Target, a glutaredoxin from Gammaproteobacteria: MNSKTLLLYSGDGCHLCDQAKDIVFQVLPADWRLEEISIRGVPELEARYGVRIPVIAIAGGEEKGWPFTAGQVRKMVGMSEA

Starting design, a 73-residue minibinder: SAAYEYGYYLQYIMKKALEMRKEDPEGAREYLLKKAREKAEELGLKVSEEMLEELGEDLDDINPEDYPPPPEQ

Predicted complex (target, then binder):
Amino acid sequence: MNSKTLLLYSGDGCHLCDQAKDIVFQVLPADWRLEEISIRGVPELEARYGVRIPVIAIAGGEEKGWPFTAGQVRKMVGMSEA
Amino acid sequence: SAAYEYGYYLQYIMKKALEMRKEDPEGAREYLLKKAREKAEELGLKVSEEMLEELGEDLDDINPEDYPPPPEQ
């Protein structure tokens, strides 16, 4: 159980990450929170996510790299609650 | 950075592929994946086949009504 947290992997000066947050907040339920994680300076994260950022993820669950839609975010969050 | 430029480009080519899908679904998928590979090479980025497969699956699954237009430059 992940305490209803959606992770957002981002980098410095990421204008796409701003767009990603707007998409997420259109559909993120009120009892969920968004936690942003910078990949900068963390080689493991840069290698895994660097080309894909912004990336949304649920700890121990699914990941979805950019580009993504509000519908995809809603589906991902909704499936996690089931 | 090169990763951010790539992200904007993917959003752009996905929008174009979704328009092409209306008349040529196989061509749209081929366009999307070709452009994604070409741009990654141009930017010096390595993309996995797994990432490209996910992108192609998105083309099949995305409802065009839910896809926002790319931001202007």
């Amino acid at each position: 159980m992940n305490s209803k947290t959606l992770l957002l992997y981002s980098g410095d000066g990421c204008h796409l990450c701003d767009q990603a947050k707007d998409i997420v907040f259109q559909v993120l339920p009120a009892d969920w929170r968004l936690e942003e994680i910078s990949i900068r300076g963390v080689p493991e994260l840069e290698a895994r996510y660097g080309v894909r950022i912004p990336v949304i993820a649920i700890a121990g669950g699914e990941e979805k790299g950019w580009p993504f839609t509000a519908g995809q975010v809603r589906k991902m969050v909704g499936m996690s609650e089931a | 950075s090169a990763a951010y430029e790539y992200g904007y480009y993917l959003q752009y080519i996905m929008k174009k592929a979704l328009e092409m899908r209306k008349e040529d679904p196989e061509g749209a998928r081929e366009y999307l994946l070709k452009k994604a590979r070409e741009k990654a090479e141009e930017l010096g980025l390595k993309v996995s086949e797994e990432m490209l497969e996910e992108l192609g699956e998105d083309l099949d699954d995305i409802n065009p009504e839910d896809y926002p237009p790319p931001p202007e430059q």

The site on the target includes a patch around Cys14, His15 and Leu16, a largely nonpolar surface formed by Val51, Ile53, Trp66 and Pro67, and the polar side chains of Lys64, Thr69 and Gln72. The binder meets it with helix 1, helix 3 and the loop that follows. All structures and binding effects here are computational predictions, with no experiments behind them.

Each design is made from the working design, the best so far, and compared with it. Residues belong to the binder unless marked as the target's.

## Design 1: positions 54 and 62

The p.Glu54Lys and p.Ile62Leu variant's predicted engagement with the target likely fades. In the working design, Glu54 in helix 3 forms a salt bridge with target Lys64, and Ile62 in the loop rests against target Thr69 and Gln72. The variant cannot be placed reliably, so its contacts are unknown. Setting one lysine opposite another is a plausible cause, although the change in branching at 62 may also matter. Neither edit is kept.

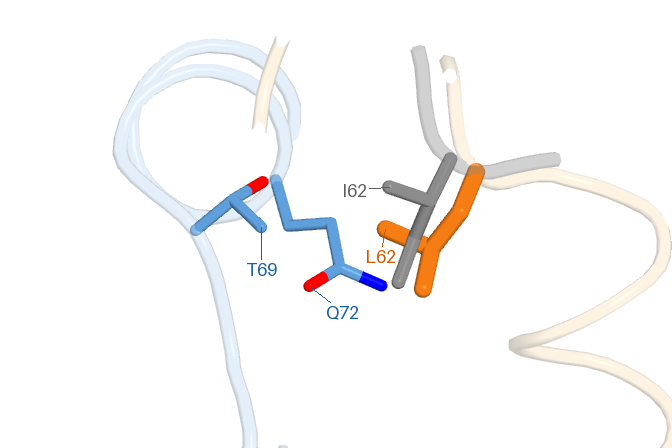
The p.Ile62Leu edit beside target Thr69 and Gln72, with the old side chain gray, the new one orange and target residues blue. These views use one predicted model apiece and draw its polar contacts as dashes; the text follows the consensus of the predictions, so the two can differ.

## Design 2: position 71

With p.Pro71Leu in place, predicted binding is about the same as for the working design. Pro71, near the binder's C-terminus, has no consistent contact, and leucine only grazes target Gln19. Meanwhile, Tyr4 stops leaning on target Asp12. The extra nonpolar bulk appears to find little to bury itself against, and proline stays.

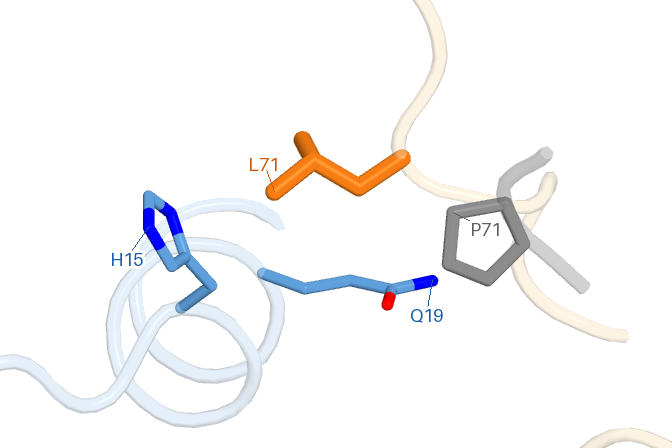
The p.Pro71Leu edit with target His15 and Gln19.

## Design 3: positions 3 and 66

Together, p.Ala3Tyr and p.Asp66Glu are predicted to stabilize the complex. Ala3 in helix 1 hardly reaches target Gly50, whereas tyrosine lies across target Gly50, Val51 and Ile53. In the loop, Asp66 only brushes target Thr69, while the longer glutamate hydrogen-bonds to the backbone of target Gly71.

The surrounding interface adjusts too. Met14 and Tyr67 settle against target Pro67, and Glu54 gains a hydrogen bond to the backbone of target Gly65. Tyr4 loses its packing against target Asp12, Leu10 against target Pro67, and Tyr67 against target Thr69. Both edits seem to close a gap, so neither can take sole credit. This becomes the working design.

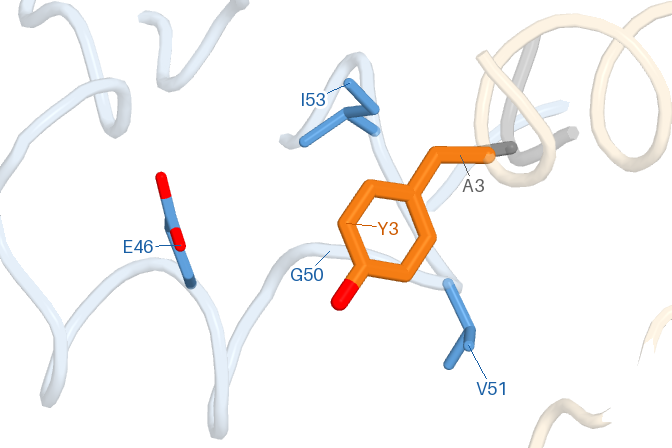
The p.Ala3Tyr edit with target Gly50, Val51 and Ile53.

## Design 4: position 8

With p.Tyr8Asp, the predicted association seems to hold. Tyr8 in helix 1 sits against target Leu16, while aspartate instead touches and hydrogen-bonds to target His15. The polar contact may make up for the lost nonpolar one, or this position may simply contribute little. Tyrosine is retained.

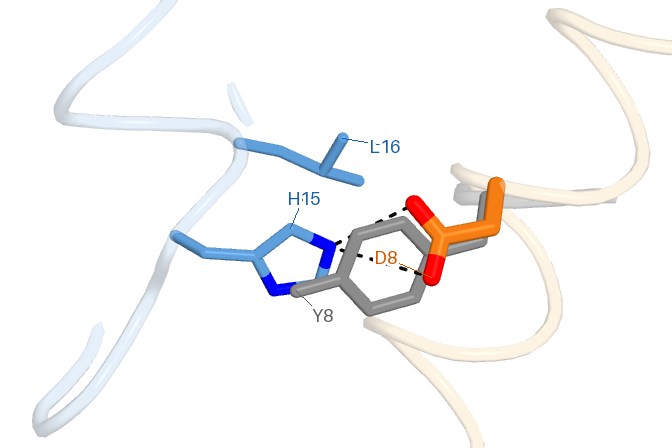
The p.Tyr8Asp edit with target His15 and Leu16.

## Design 5: positions 4 and 6

The variant carrying p.Tyr4Val and p.Tyr6Phe may well bind far less tightly than the working design, according to the prediction. Tyr4 in helix 1 fits against target Gly11, Cys14 and Ile53 and hydrogen-bonds to the backbone of target Asp12. Tyr6 leans on target Val51.

No dependable bound arrangement emerges for the variant. Valine gives up both the ring and the hydroxyl, whereas phenylalanine gives up only the hydroxyl. That makes position 4 the likelier cause, though the pair does not prove it. Both tyrosines stay.

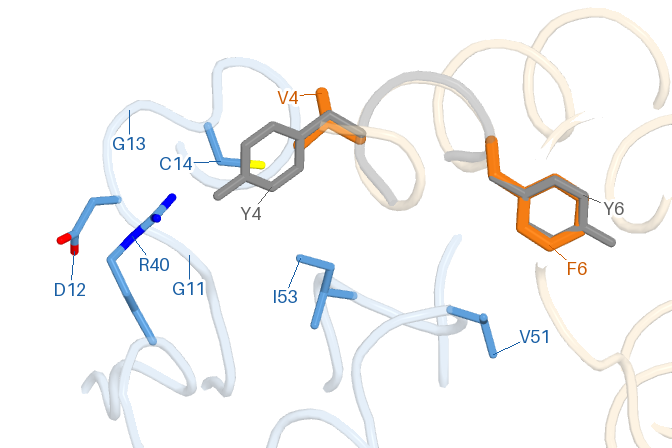
The p.Tyr4Val and p.Tyr6Phe edits laid onto the earlier design's pose, with target Asp12, Cys14, Val51 and Ile53.

## Design 6: positions 10 and 66

The p.Leu10Val and p.Glu66Ile variant's modelled engagement likely fades sharply. Leu10 in helix 1 makes only light contact with target Trp66 and Pro67, and Glu66 supplies the hydrogen bond to the backbone of target Gly71. The variant's placement is uncertain. An isoleucine side chain can neither make that bond nor carry a charge, and valine is shorter than leucine and less suited to a helix. Either could contribute, and both are dropped.

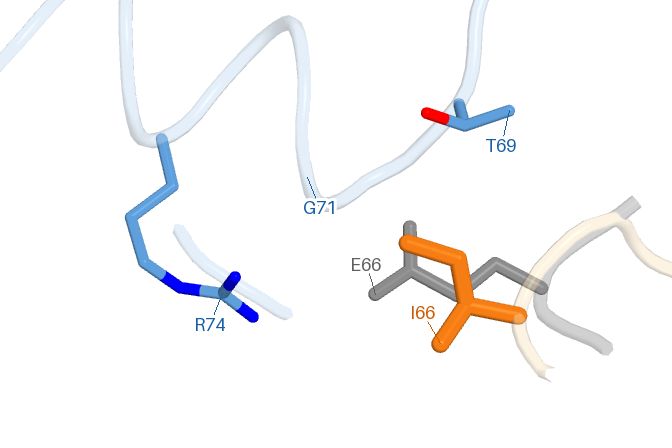
The p.Glu66Ile edit laid onto the earlier design's pose, with target Thr69, Gly71 and Arg74.

## Design 7: positions 4 and 14

With p.Tyr4Glu and p.Met14Trp in place, predicted binding is weaker than for the working design. Glu4 leaves the tyrosine's contacts around target Cys14 and Ile53, moving against target His15 and Leu16 and hydrogen-bonding to the backbone of target His15. Further along helix 1, Trp14 keeps the methionine's contact with target Pro67 and adds target Gln72.

Val47 now reaches target Val51, but Tyr3 loses target Ile53, Gln11 no longer lies against target Trp66, and the salt bridge from Glu54 to target Lys64 breaks. The local gains seem to come at the expense of the wider fit. Neither edit is carried forward.

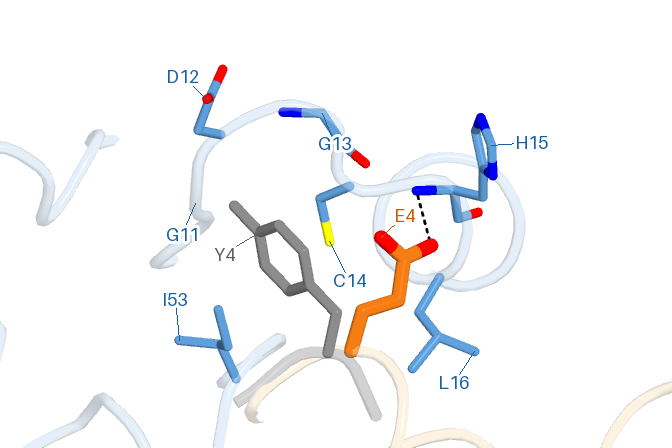
The p.Tyr4Glu edit with target Cys14, His15, Leu16 and Ile53.

## Design 8: position 8

In the model, p.Tyr8Phe leaves the stability of the complex about unchanged. Phenylalanine meets target Leu16 just as tyrosine does, and Val47 picks up a contact with target Val51. The hydroxyl appears dispensable, in keeping with this position's tolerance of aspartate. The working design stands.

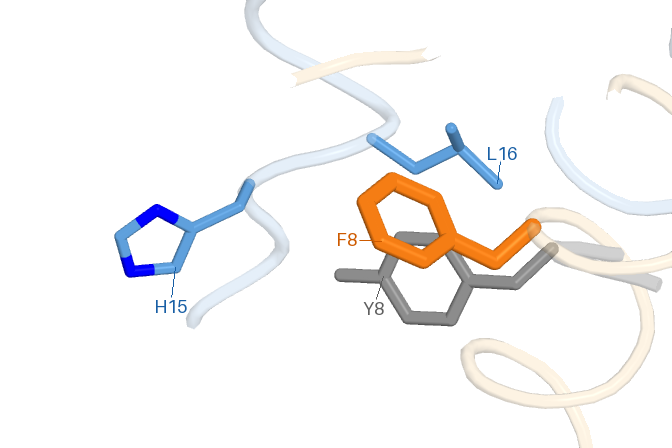
The p.Tyr8Phe edit with target His15 and Leu16.

## Design 9: positions 11 and 51

With p.Gln11Tyr and p.Met51Glu, the predicted association seems to deteriorate. Gln11 in helix 1 hydrogen-bonds to target Gln19 and Trp66 and also rests on that tryptophan. Met51 in helix 3 lies against target Val51 and Arg52.

The model finds no convincing position for the variant. Tyrosine may be too bulky to reproduce the amide's bonds, and glutamate would bring a charge next to a nonpolar valine, even with an arginine nearby. The effects cannot be separated, and both edits are discarded.

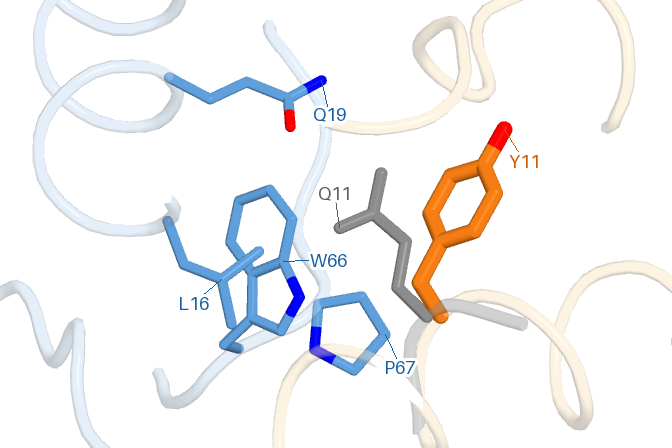
The p.Gln11Tyr edit with target Gln19, Trp66 and Pro67.

## Design 10: positions 6 and 54

The p.Tyr6His and p.Glu54Asp variant may well bind less tightly than the working design, by prediction. Tyr6 covers target Val51, while Glu54 forms salt bridges with target Arg52 and Lys64 and bonds to the backbone of target Gly65. How the variant would sit is unresolved. Aspartate keeps the charge but may be too short to reach these partners, and histidine is a smaller, more polar cover for valine. Neither is adopted.

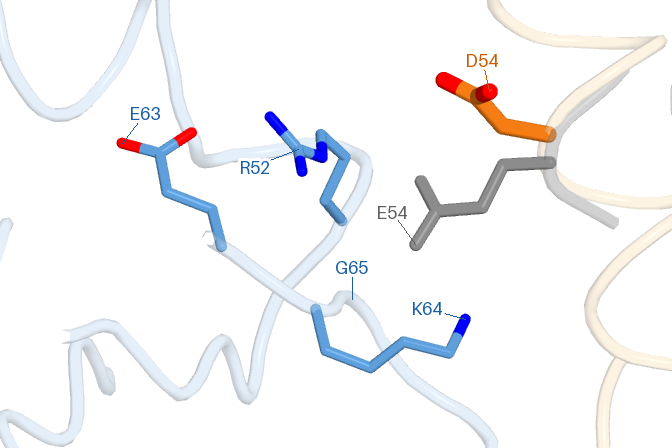
The p.Glu54Asp edit laid onto the earlier design's pose, with target Arg52, Lys64 and Gly65.

## Design 11: position 66

The p.Glu66Pro variant's computed engagement likely falls away steeply, and no trustworthy bound structure is obtained. Proline removes the carboxylate that bonds to the backbone of target Gly71, and it also constrains the binder's loop. An edit here is enough by itself to do serious harm, although lost chemistry and altered loop shape are both possible reasons. Glutamate stays.

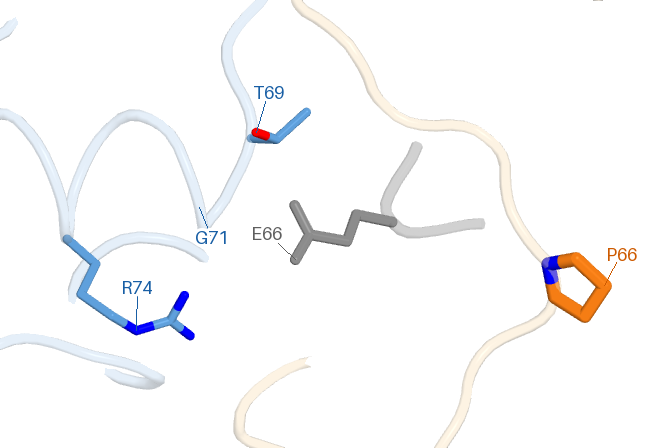
The p.Glu66Pro edit laid onto the earlier design's pose, with target Thr69, Gly71 and Arg74.

## Design 12: position 7

With p.Gly7Asp in place, predicted binding is far weaker than for the working design. Gly7 lies on the face of helix 1 that approaches the target, in light contact with target Leu16 and Trp66. The variant has no well-defined placement. Glycine probably lets the helix come close, while aspartate would push a charged group into a tight, mostly nonpolar space. Sparse contacts evidently need not mean spare room, and glycine is kept.

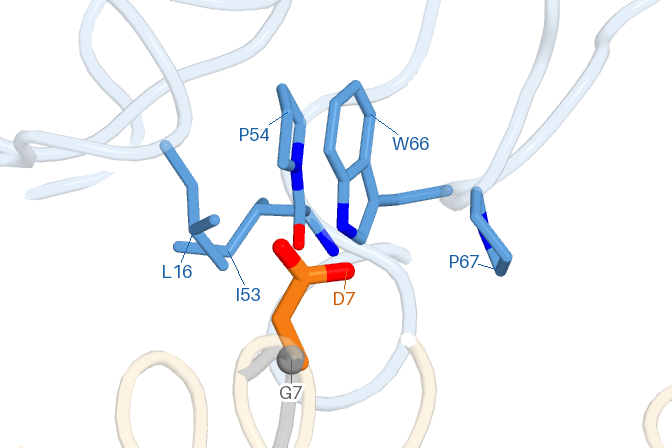
The p.Gly7Asp edit laid onto the earlier design's pose, with target Leu16, Ile53, Trp66 and Pro67.

## Design 13: position 66

The p.Glu66Gln edit is predicted to destabilize the complex severely, leaving the binder's position in doubt. Glutamine is nearly the same size as glutamate and could in principle still bond to the backbone of target Gly71, but it is neutral.

Together with the proline and isoleucine variants, this suggests that negative charge matters here, a property the original aspartate also has. Target Arg74 is nearby and may favor an acid, although no salt bridge to it is seen. The edit is not kept.

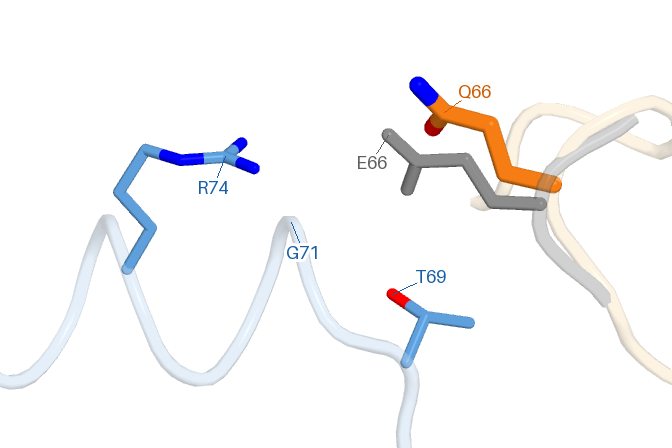
The p.Glu66Gln edit laid onto the earlier design's pose, with target Thr69, Gly71 and Arg74.

## Design 14: position 10

With p.Leu10Met, the modelled association seems to deteriorate. Leucine skims target Trp66 and Pro67, while methionine skims only the proline. So small a contact change does not fully explain the result, though leucine's shape may fit this spot better. Leucine remains.

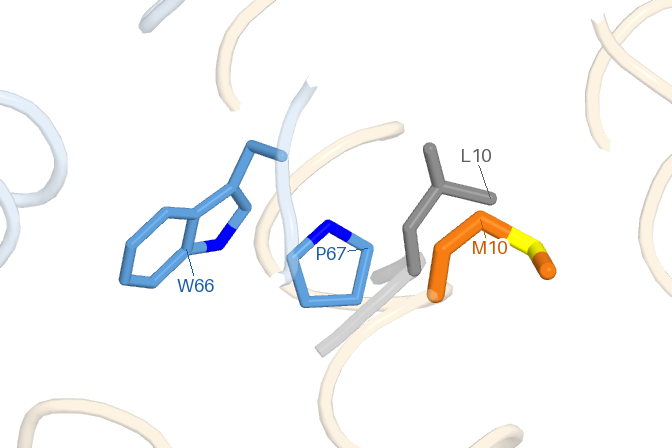
The p.Leu10Met edit with target Trp66 and Pro67.

## Design 15: positions 8 and 67

The prediction is that the p.Tyr8Trp and p.Tyr67Phe variant may well bind far more tightly than the working design. Trp8 lies against target Leu16, and Phe67 in the loop against target Pro67, just as the tyrosines did.

These unchanged partners do not explain so large a gain. Tryptophan offers a broader ring, and phenylalanine has no hydroxyl to bury beside the proline, but neither edit is tested alone. Both enter the working design.

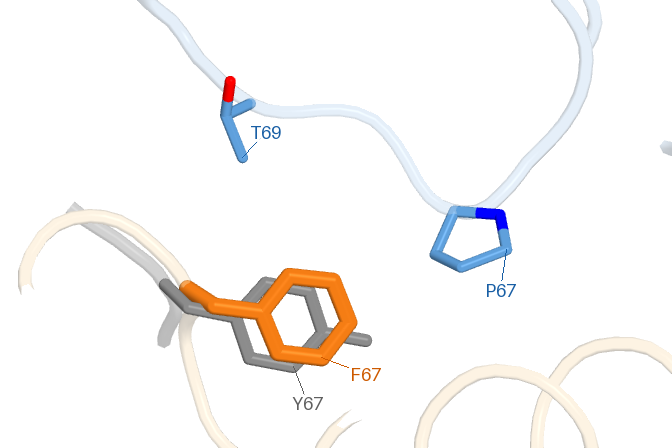
The p.Tyr67Phe edit with target Pro67 and Thr69.

## Design 16: position 58

The p.Asp58Ser variant's predicted engagement likely intensifies. Asp58 in helix 3 forms a salt bridge with target Lys64 and a hydrogen bond with target Gln72, and serine hydrogen-bonds to both. Elsewhere, Trp8 loses its contact with target Leu16.

A small hydroxyl may satisfy the same partners at a lower cost in shed water than a carboxylate, particularly as Glu54 already pairs with the lysine. Serine is carried forward.

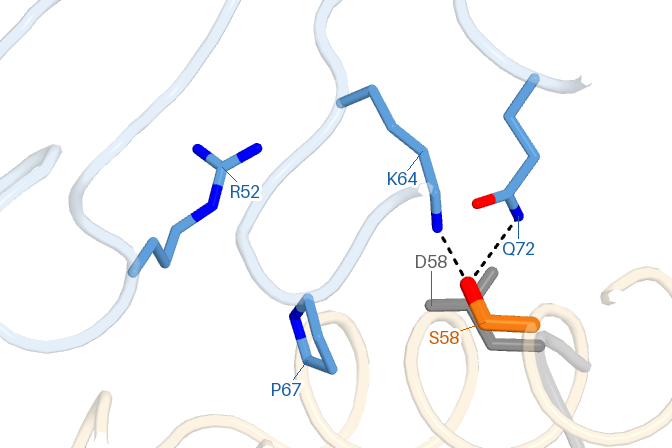
The p.Asp58Ser edit with target Lys64 and Gln72.

## Design 17: positions 22 and 58

With p.Lys22Glu and p.Ser58Gln in place, predicted binding is weaker than for the working design. Position 22 in helix 1 has no lasting target contact with either residue. Gln58 keeps the bond to target Gln72 but trades target Lys64 for the backbone of target Pro67, and Glu54 also loses its salt bridge to that lysine.

The longer side chain probably disturbs this polar network, though an indirect effect of the charge reversal at 22 cannot be excluded. Neither edit is kept.

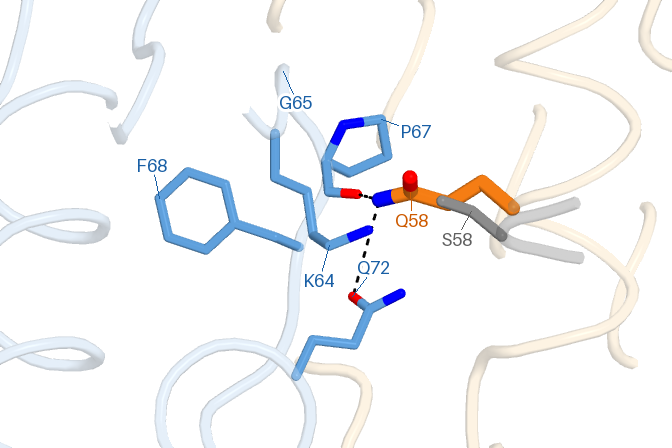
The p.Ser58Gln edit with target Lys64, Pro67 and Gln72.

## The resulting binder

The best overall is design 16, which carries p.Ala3Tyr, p.Tyr8Trp, p.Asp58Ser, p.Asp66Glu and p.Tyr67Phe. It is predicted to bind far better than the starting design, and its interface is modelled with confidence.

Final sequence: SAYYEYGWYLQYIMKKALEMRKEDPEGAREYLLKKAREKAEELGLKVSEEMLEELGESLDDINPEEFPPPPEQ

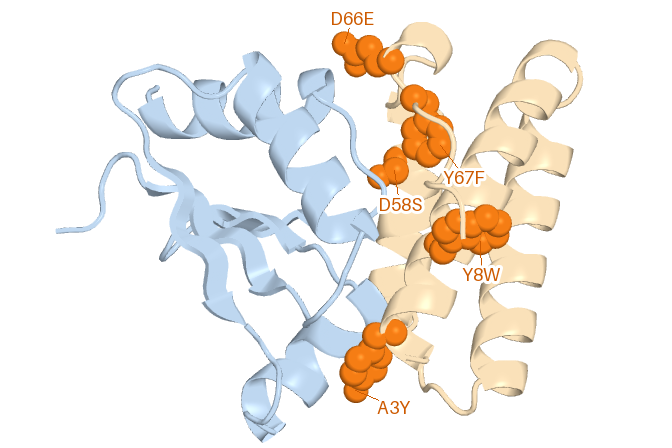
The whole final complex, with the target pale blue, the binder pale orange and the side chains that differ from the start as orange spheres.

## What the target wants

Along helix 1, the predictions favor aromatic rings around a very small residue. Tyr3 covers target Ile39, Gly50, Val51 and Ile53, Tyr4 ends up against target Cys14, His15 and Leu16, and Tyr6 meets target Val51. Gly7 lets the backbone hydrogen-bond to target Trp66, and Gln11 bonds to target Gln19 and Trp66. Nonpolar side chains complete the fit, with Leu45, Val47 and Met51 at target Val51, and Met14 and Phe67 at target Pro67. Position 8 is tolerant, and tryptophan there is favored only as tested, together with Phe67.

On the polar side, the predictions favor a long acid at 54 for target Arg52 and Lys64, and a short hydrogen-bonding residue at 58 for target Lys64 and Gln72. Asp61 and Ile62 also meet target Gln72. Position 66 appears to need an acid, with glutamate reaching target Thr69 and the backbone of target Gly71.

The clearest things to avoid, from single edits, are aspartate at 7, glutamine or proline at 66 and, less severely, methionine at 10. Paired edits also argue, with less certainty, against removing the ring at 4, shortening or reversing the charge at 54, lengthening the side chain at 58, and replacing Gln11 or Met51.